A methionine on an exposed helix, its flexible, sulfur-bearing side chain lying against a phenylalanine of the binder, marked the site studied on the putative transcriptional regulatory protein pdtaR of Palleronia abyssalis. The binder was a nanobody, and each mutant was built on the running best. All structures and binding effects were predicted by computation, and none was measured.

The target sequence was: MQGKRILLVEDDTLIAMDIAMSLQDQGYTVSGPVRNEAEAFDLLTRETPDIAILDVHLGRDTDSFGIAKELRHRNIPLFFLTGYSEATIDVPDTLVGTTRLGKPVATKHLLRTIEAELAD

The starting nanobody was: QVQLQESGGGLVQAGDSLRLSCAASGRSISSYYMGWFRQAPGKEREFVAASSTFGLIYDSVKGRFTISRNNAKNTVYLQMNSLKPEDTAVYYCVAFERSSLFSSSLQGLSVYWGQGTQVTVSS

Backbone model:
Amino acid sequence: MQGKRILLVEDDTLIAMDIAMSLQDQGYTVSGPVRNEAEAFDLLTRETPDIAILDVHLGRDTDSFGIAKELRHRNIPLFFLTGYSEATIDVPDTLVGTTRLGKPVATKHLLRTIEAELAD
Amino acid sequence: QVQLQESGGGLVQAGDSLRLSCAASGRSISSYYMGWFRQAPGKEREFVAASSTFGLIYDSVKGRFTISRNNAKNTVYLQMNSLKPEDTAVYYCVAFERSSLFSSSLQGLSVYWGQGTQVTVSS
């Protein structure tokens, strides 16, 4: 599990840095972080992450579902972080069953989820 | 509370190097993740670099900038090489308290900022 490469998709750079630095303290390598679909697709032309963590909302009425679909096509495990704990988010049919963690999320819970997804 | 003061900015030519310093007081920098952000006129503040075991450098400056720290001097540095006009900005030192929770807003994130130092790169 340590030494694995994590793609982090988060549009707020301070939030992204907090998560990325916490993951690096645990021995993970962080790809990106990237803020949007264009940056994510560009990064995927150069790297293959072992797992991706996607914030559902990327600001300005955009979401991460296009990125998630591409990751699924590449057989890269992923899960979502959402700022909404209620089931008000309509996910595309191809993404039903993808793990979602409601923010705020404890660091230890995030790490356990990463390990669980990588074990599958 | 940690207090941060940047220095080392100035006017330079494209291709030049600069080293920025961030002197901390009040608390040891060893208690924080330390980093640099920058803000160009009319643009949003953007991440530049942060210090951890492996370092985290924003892709657009990768290979040109290096972050380092000297815990004994309570100081963080940003070495900037091969400067370009697009690097012109106010550079801010930042200290992050480590978080046990990740939220959708900055309200739960303890971030301490310096006052900034101007870097101007002429072509």

Numbering ran sequentially along each chain, following no antibody scheme. The target helix presented that methionine, Met17, alongside Leu14, Met21 and the acidic Asp18 and Asp25. The nanobody covered it with framework residues and all three CDRs, while CDR3 also reached the target segment from Pro104 to Thr107.

The first mutant had glycine in place of Leu56 in CDR2 and proline in place of Leu101 in CDR3. These leucines had rested on target Pro33 and on target Pro104 to Ala106, respectively. Checked in silico, it looked like a downgrade. No reliable pose emerged, although lost packing or an altered loop backbone could have been responsible.

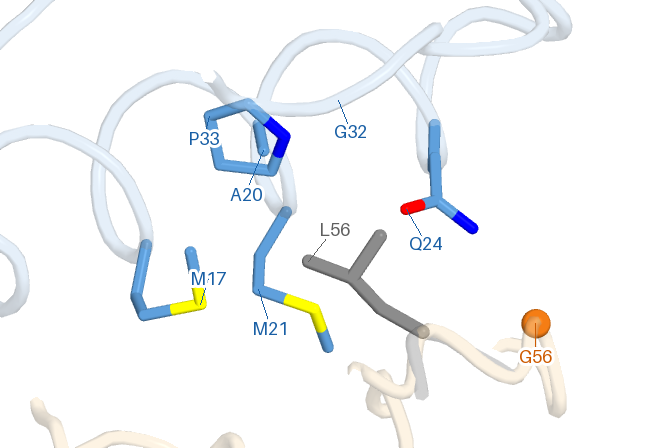
Glycine in place of Leu56, overlaid on the earlier pose near target Met21 and Pro33, with the old side chain gray, the new residue orange and the target's residues blue. The close-ups each come from a single predicted structure, whose polar contacts are dashed; the discussion ignores those that don't recur across predictions.

Arginine in place of Leu56 was next paired with lysine in place of Ser100, whose backbone had hydrogen-bonded to target Thr107. This mutant looked like a step backward in the predictions. It could not be placed with confidence, but both replacements of Leu56 hinted that target Pro33 preferred a nonpolar neighbor.

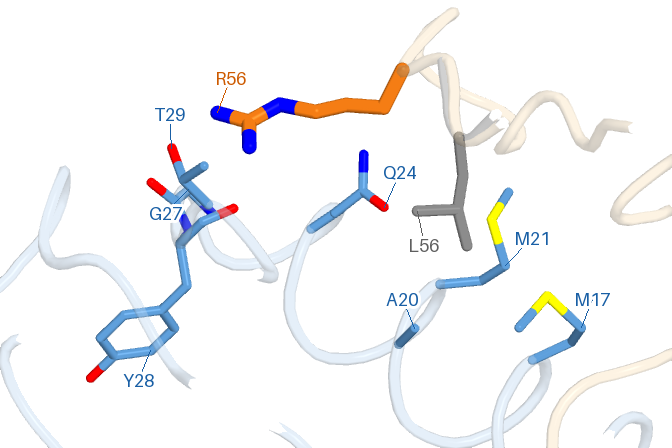
Arginine in place of Leu56, overlaid on the earlier pose near target Ala20, Met21 and Gln24.

Valine in place of Ser51 and leucine in place of Asp59 altered CDR2 residues that had only grazed target Met21 and Arg46, respectively. Their effect was to lower predicted affinity. The pose was uncertain, and such faint contacts did not explain the loss.

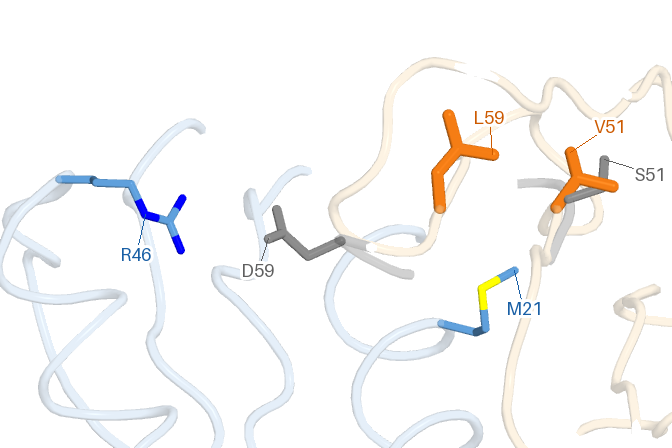
Valine in place of Ser51 and leucine in place of Asp59, overlaid on the earlier pose near target Met21 and Arg46.

Valine in place of Tyr33 came with phenylalanine in place of Ser105. The CDR1 tyrosine had lain against target Met21 and hydrogen-bonded to Asp25, while the serine had brushed Ile15. Computation indicated a downgrade. No dependable pose resulted, but valine may have been too short to replace the ring over Met21.

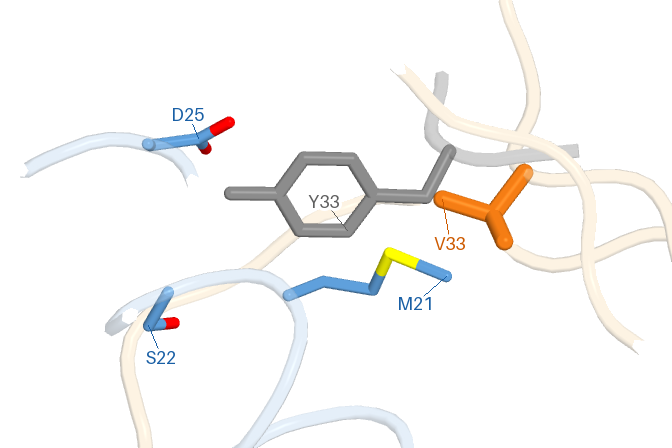
Valine in place of Tyr33, beside target Met21, Ser22 and Asp25.

Another mutant carried glycine in place of Ser52, which had hydrogen-bonded to target Gln24, and arginine in place of Leu109, which had contacted target Leu14 and Asp18. It looked like an improvement in the model and became the running best. Arg109 formed a salt bridge from CDR3 to Asp18, Gly52 skimmed target Met21, and framework Phe47 gained contact with target Thr13. A positive charge probably suited the carboxylate better than leucine had, although neither change was tested alone.

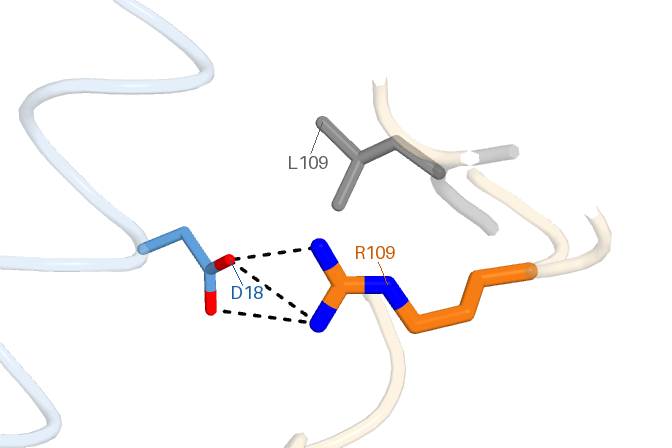
Arginine in place of Leu109 beside target Asp18, with the old binder overlaid on the new pose.

Glutamate in place of Arg98, the salt-bridge partner of target Asp25, accompanied phenylalanine in place of Leu106, which had sat against target Leu14 and Ile15. Together they reduced computed affinity. The pose was unresolved, but setting one acid opposite another was a plausible cause.

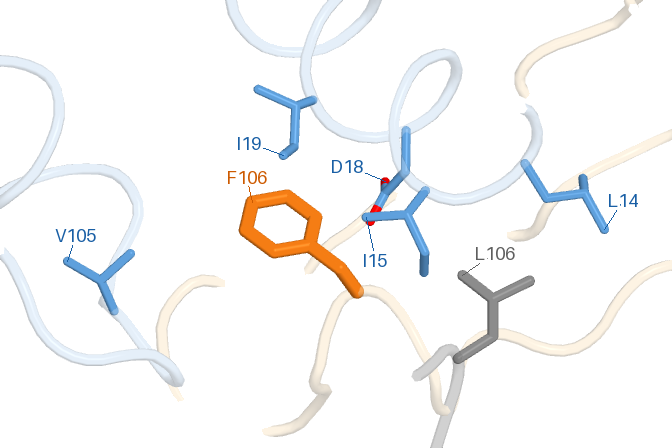
Phenylalanine in place of Leu106, overlaid on the earlier pose near target Leu14, Ile15 and Asp18.

Histidine in place of Ser99 was combined with asparagine in place of Leu101. The serine had lightly touched target Asp18, Ser22 and Thr107, and the leucine had covered Pro104 and Val105. In silico, the pair looked neutral and was not retained. His99 grazed Ser22, Asn101 found no steady partner, and binder Ser100 lost its backbone pairing with Thr107, suggesting that these contacts were dispensable.

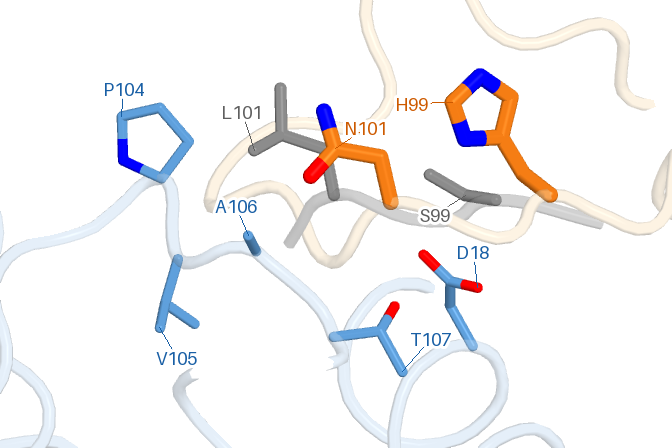
Histidine in place of Ser99 and asparagine in place of Leu101, near target Asp18 and Pro104 to Thr107.

Proline in place of Tyr33 and lysine in place of Gly35 changed the ring facing target Met21 and Asp25 and a glycine that scarcely reached Met17. The prediction was a large step backward. No pose was trustworthy, but proline presumably sacrificed the ring's packing while lysine pushed bulk and charge toward a nonpolar surface.

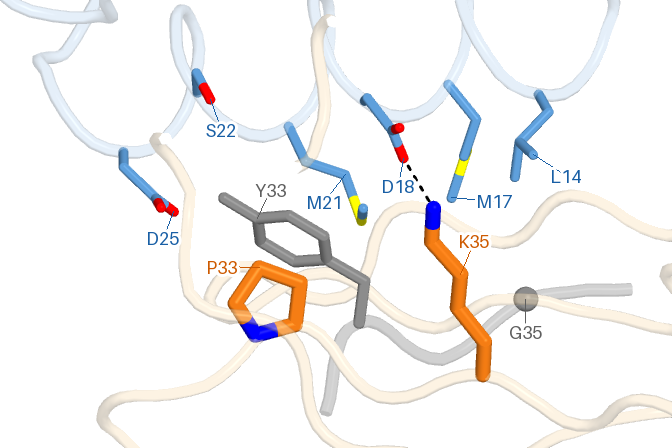
Proline in place of Tyr33 and lysine in place of Gly35, near target Met17, Met21 and Asp25.

Leucine was then put in place of both Ala50 and Phe102. The alanine had met target Met17 and Met21, while the phenylalanine had nestled among Asp18, Ile19, Ser22, Val105, Thr107 and Leu110. The changes lowered modelled affinity. Leu102 kept its backbone bond to Val105 but packed only against Asp18 and Ile19. Leu50 still met the methionines, yet binder Phe47 left target Thr13, and binder Tyr58 lost hydrogen bonds to target Arg35 and Glu39. Extra bulk at position 50 may have displaced its neighbors.

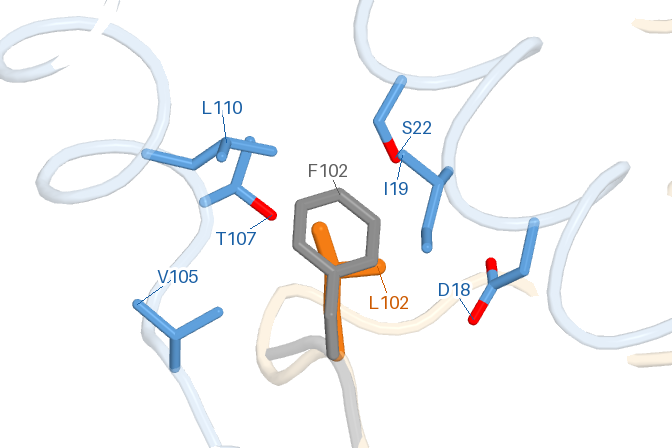
Leucine in place of Phe102, among target Asp18, Ile19, Ser22, Val105, Thr107 and Leu110.

A CDR3 mutant combined leucine in place of Phe96, serine in place of Leu101, aspartate in place of Ser103 and threonine in place of Ser105. On the target, Phe96 had contacted Asp18, Leu101 both Pro104 and Val105, Ser103 Pro104, and Ser105, faintly, Ile15. Checked computationally, it looked like an upgrade, and all four changes were carried forward. Leu96 stayed against Asp18, Ser101 brushed target Thr107, and Asp103 and Thr105 had no steady partners. Binder Val111 newly reached target Leu14, so the loop may have settled better as a whole.

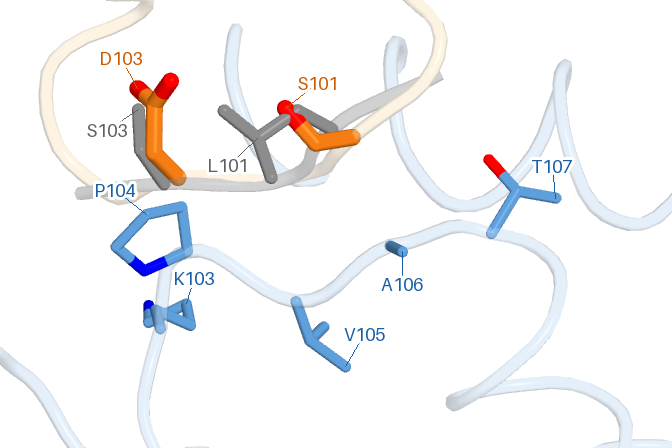
Serine in place of Leu101 and aspartate in place of Ser103, along target Lys103 to Thr107.

In CDR2, serine went in place of both Phe54, whose backbone had bonded to target Gln24, and Gly55, which had hardly touched it. This mutant was a predicted improvement and became the running best. Both serines hydrogen-bonded to Gln24, Ser55 through a backbone bond, and binder Ser104 and Arg109 gained packing against target Lys103 and Asp18, respectively. Small polar residues probably complemented the glutamine's amide better.

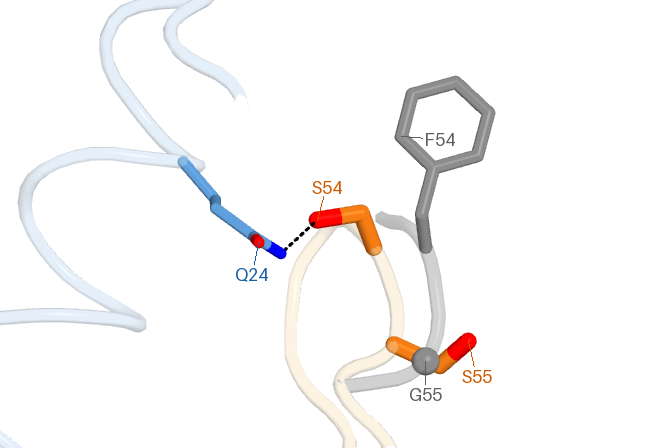
Serine in place of both Phe54 and Gly55, beside target Gln24.

Histidine in place of Ser55, that new partner of Gln24, was tried with leucine in place of Phe102, still lodged between the target helix and Val105. The pair left expected affinity about unchanged and was set aside. His55 preserved the backbone bond. Leu102 moved to target Thr107 and Lys108, while binder Ser104 and Leu106 formed backbone bonds to Thr107 and Val105, a shift that may have compensated for the missing ring.

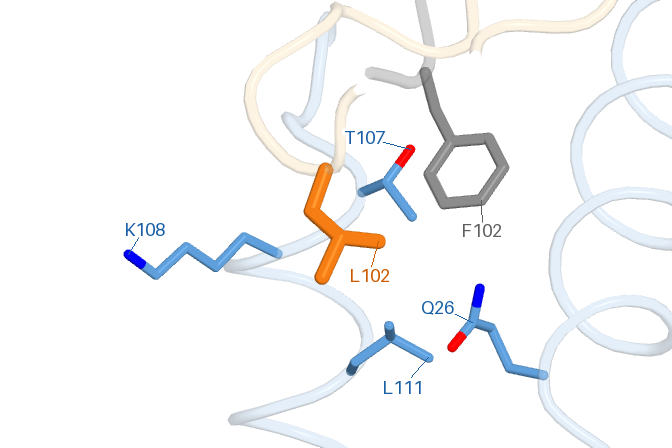
Leucine in place of Phe102 near target Thr107 and Lys108, with the old binder overlaid on the new pose.

The next mutant had phenylalanine in place of Tyr33, tyrosine in place of Gly35, threonine in place of Val94 and valine in place of Arg109. Tyr33 had engaged target Met21 and Asp25, Gly35 had grazed Met17, Val94 had pressed against it, and Arg109 had paired with Asp18. In silico, this looked like a severe downgrade. Position 33 lost its hydrogen bond, position 109 its salt bridge, and Thr94 merely skimmed target Leu14. Tyr35 reached Met17, but binder Phe37 and Ala50 lost it, suggesting crowding on top of the polar losses.

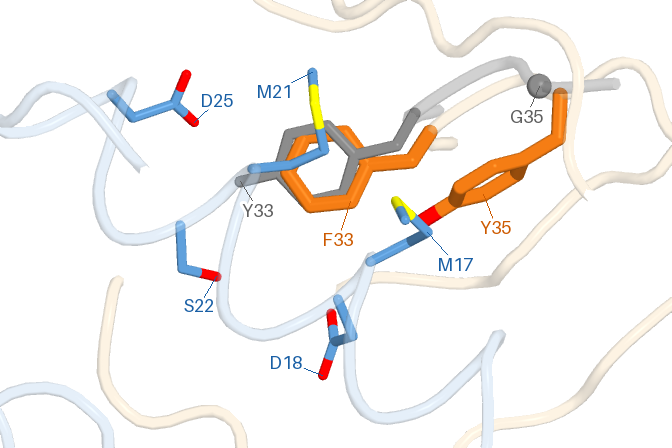
Phenylalanine in place of Tyr33 and tyrosine in place of Gly35, near target Met17, Met21 and Asp25.

Phenylalanine in place of Tyr33 was also paired with asparagine in place of Ser104, a neighbor of target Lys103. The mutant looked about even in the predictions and was not kept. Phe33 lay against target Met21, Ser22 and Asp25 without the hydrogen bond, while Asn104 gained one to Lys103. The ring apparently mattered more than its hydroxyl, unless the new bond masked a loss.

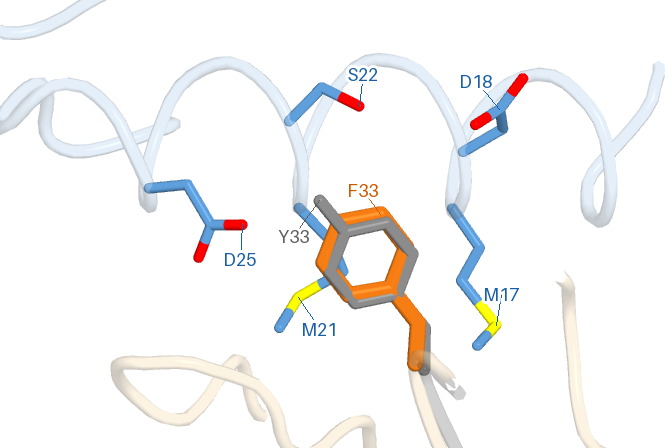
Phenylalanine in place of Tyr33, beside target Met21, Ser22 and Asp25.

Tyrosine in place of Gly35, at the edge of target Met17, was joined by phenylalanine in place of Leu106, over target Leu14 and Ile15. These changes sharply lowered predicted affinity. Phe106 kept the leucine's partners, whereas Tyr35 again took Met17 from binder Phe37 and Ala50, and binder Leu56 left target Pro33. The tyrosine probably acted as a wedge, though a cost from Phe106 could not be excluded.

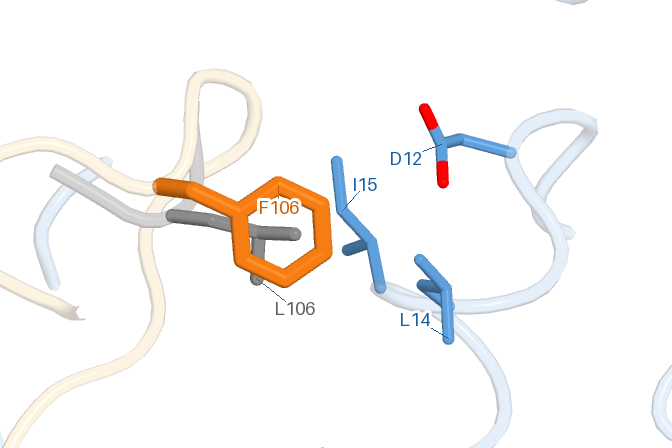
Phenylalanine in place of Leu106, beside target Asp12, Leu14 and Ile15.

Another combination put tyrosine in place of Gly35, phenylalanine in place of Gly52, tryptophan in place of Val94 and asparagine in place of Leu96. The glycines had brushed target Met17 and Met21, respectively, while Val94 had rested on Met17 and Leu96 on Asp18. The computed result was a large downgrade. Tyr35 met both methionines, Phe52 reached target Asp25, Trp94 reached Leu14, and Asn96 hydrogen-bonded to Asp18. However, binder Phe37 and Ala50 again lost Met17, and Ser55 lost target Gln24, so added bulk seemed to have spoiled the existing fit.

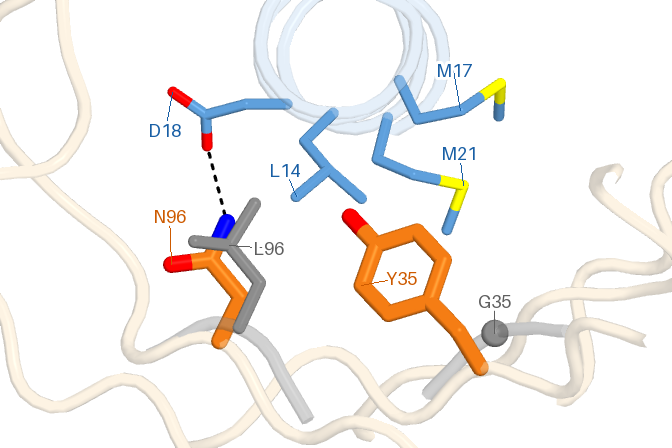
Tyrosine in place of Gly35 and asparagine in place of Leu96, near target Leu14, Met17, Asp18 and Met21.

Alanine in place of Tyr58 came with proline in place of Ser99 and glycine in place of both Ser101 and Phe102. Tyr58 had hydrogen-bonded to target Arg35 and Glu39, Ser99 had grazed Ser22 and Thr107, Ser101 had made a backbone bond to Thr107, and Phe102 had occupied its niche by Ile19. The mutant looked neutral in the model and was not adopted. Ala58 and Gly101 made no lasting contact, and Pro99 remained peripheral. Gly102 formed backbone bonds to target Thr107 and Lys108, and binder Ser104 to Thr107, perhaps offsetting the losses.

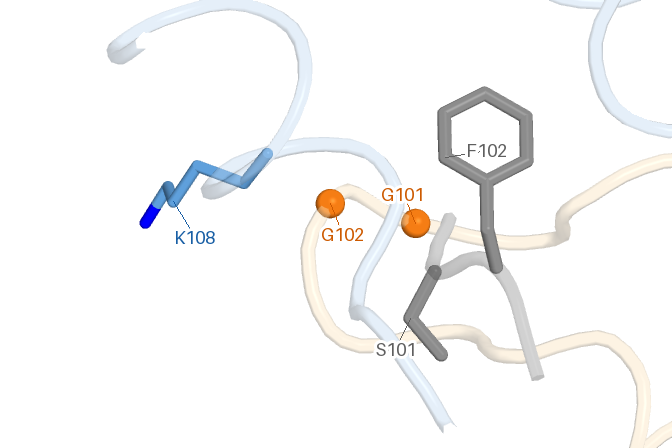
Glycine in place of Ser101 and Phe102 near target Lys108, with the old binder overlaid on the new pose.

Alanine in place of Tyr58 and glycine in place of Phe102 were also tested as a pair, starting from those same contacts. They kept computed affinity roughly unchanged, and the running best stood. Ala58 had no steady partner and Gly102 only skirted target Ala106 to Lys108, but binder Thr105 and Gln107 reached target Ile19 and Pro104, respectively. CDR3 seemingly had more than one workable arrangement.

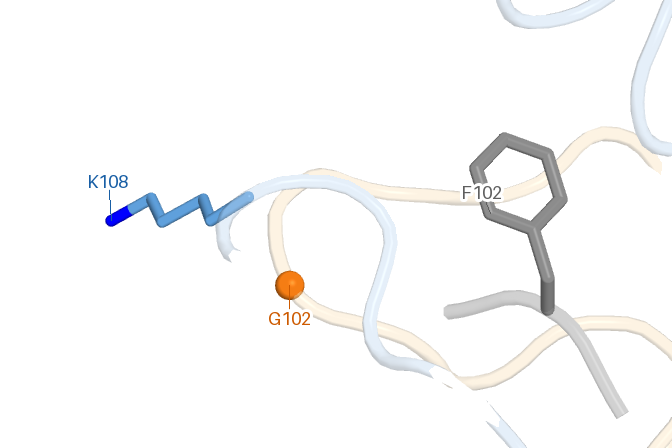
Glycine in place of Phe102 near target Lys108, with the old binder overlaid on the new pose.

The best design overall carried Gly52, Ser54, Ser55, Leu96, Ser101, Asp103, Thr105 and Arg109. It was predicted to bind far better than the starting nanobody, through a confidently modelled interface.

Its sequence was: QVQLQESGGGLVQAGDSLRLSCAASGRSISSYYMGWFRQAPGKEREFVAASGTSSLIYDSVKGRFTISRNNAKNTVYLQMNSLKPEDTAVYYCVALERSSSFDSTLQGRSVYWGQGTQVTVSS

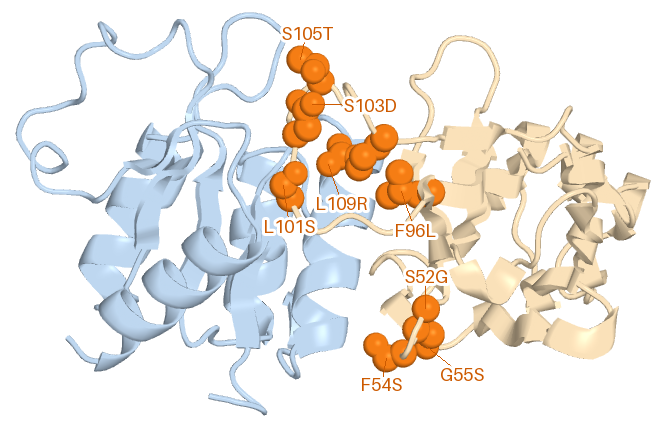
The final complex, with the target pale blue, the binder pale orange and the side chains that differed from the start as orange spheres.

The predictions favored a close nonpolar fit over target Leu14, Met17 and Met21, supplied by binder Phe37, Phe47, Leu56, Val94, Leu106, Val111 and Trp113, with an aromatic ring at position 33 and small residues at 35 and 50. Around this core they favored arginines at binder positions 98 and 109, opposite target Asp25 and Asp18, and hydrogen bonds from positions 54 and 55 to target Gln24. Binder Tyr58 and positions 99 to 102 were more forgiving than their contacts implied. Because changes always came in groups, these preferences remained inferences. The predictions argued against removing the ring at 33, replacing Leu56 with glycine or arginine, placing an acid at 98 and, most consistently, putting a large side chain at 35, where target Met17 appeared to need the room.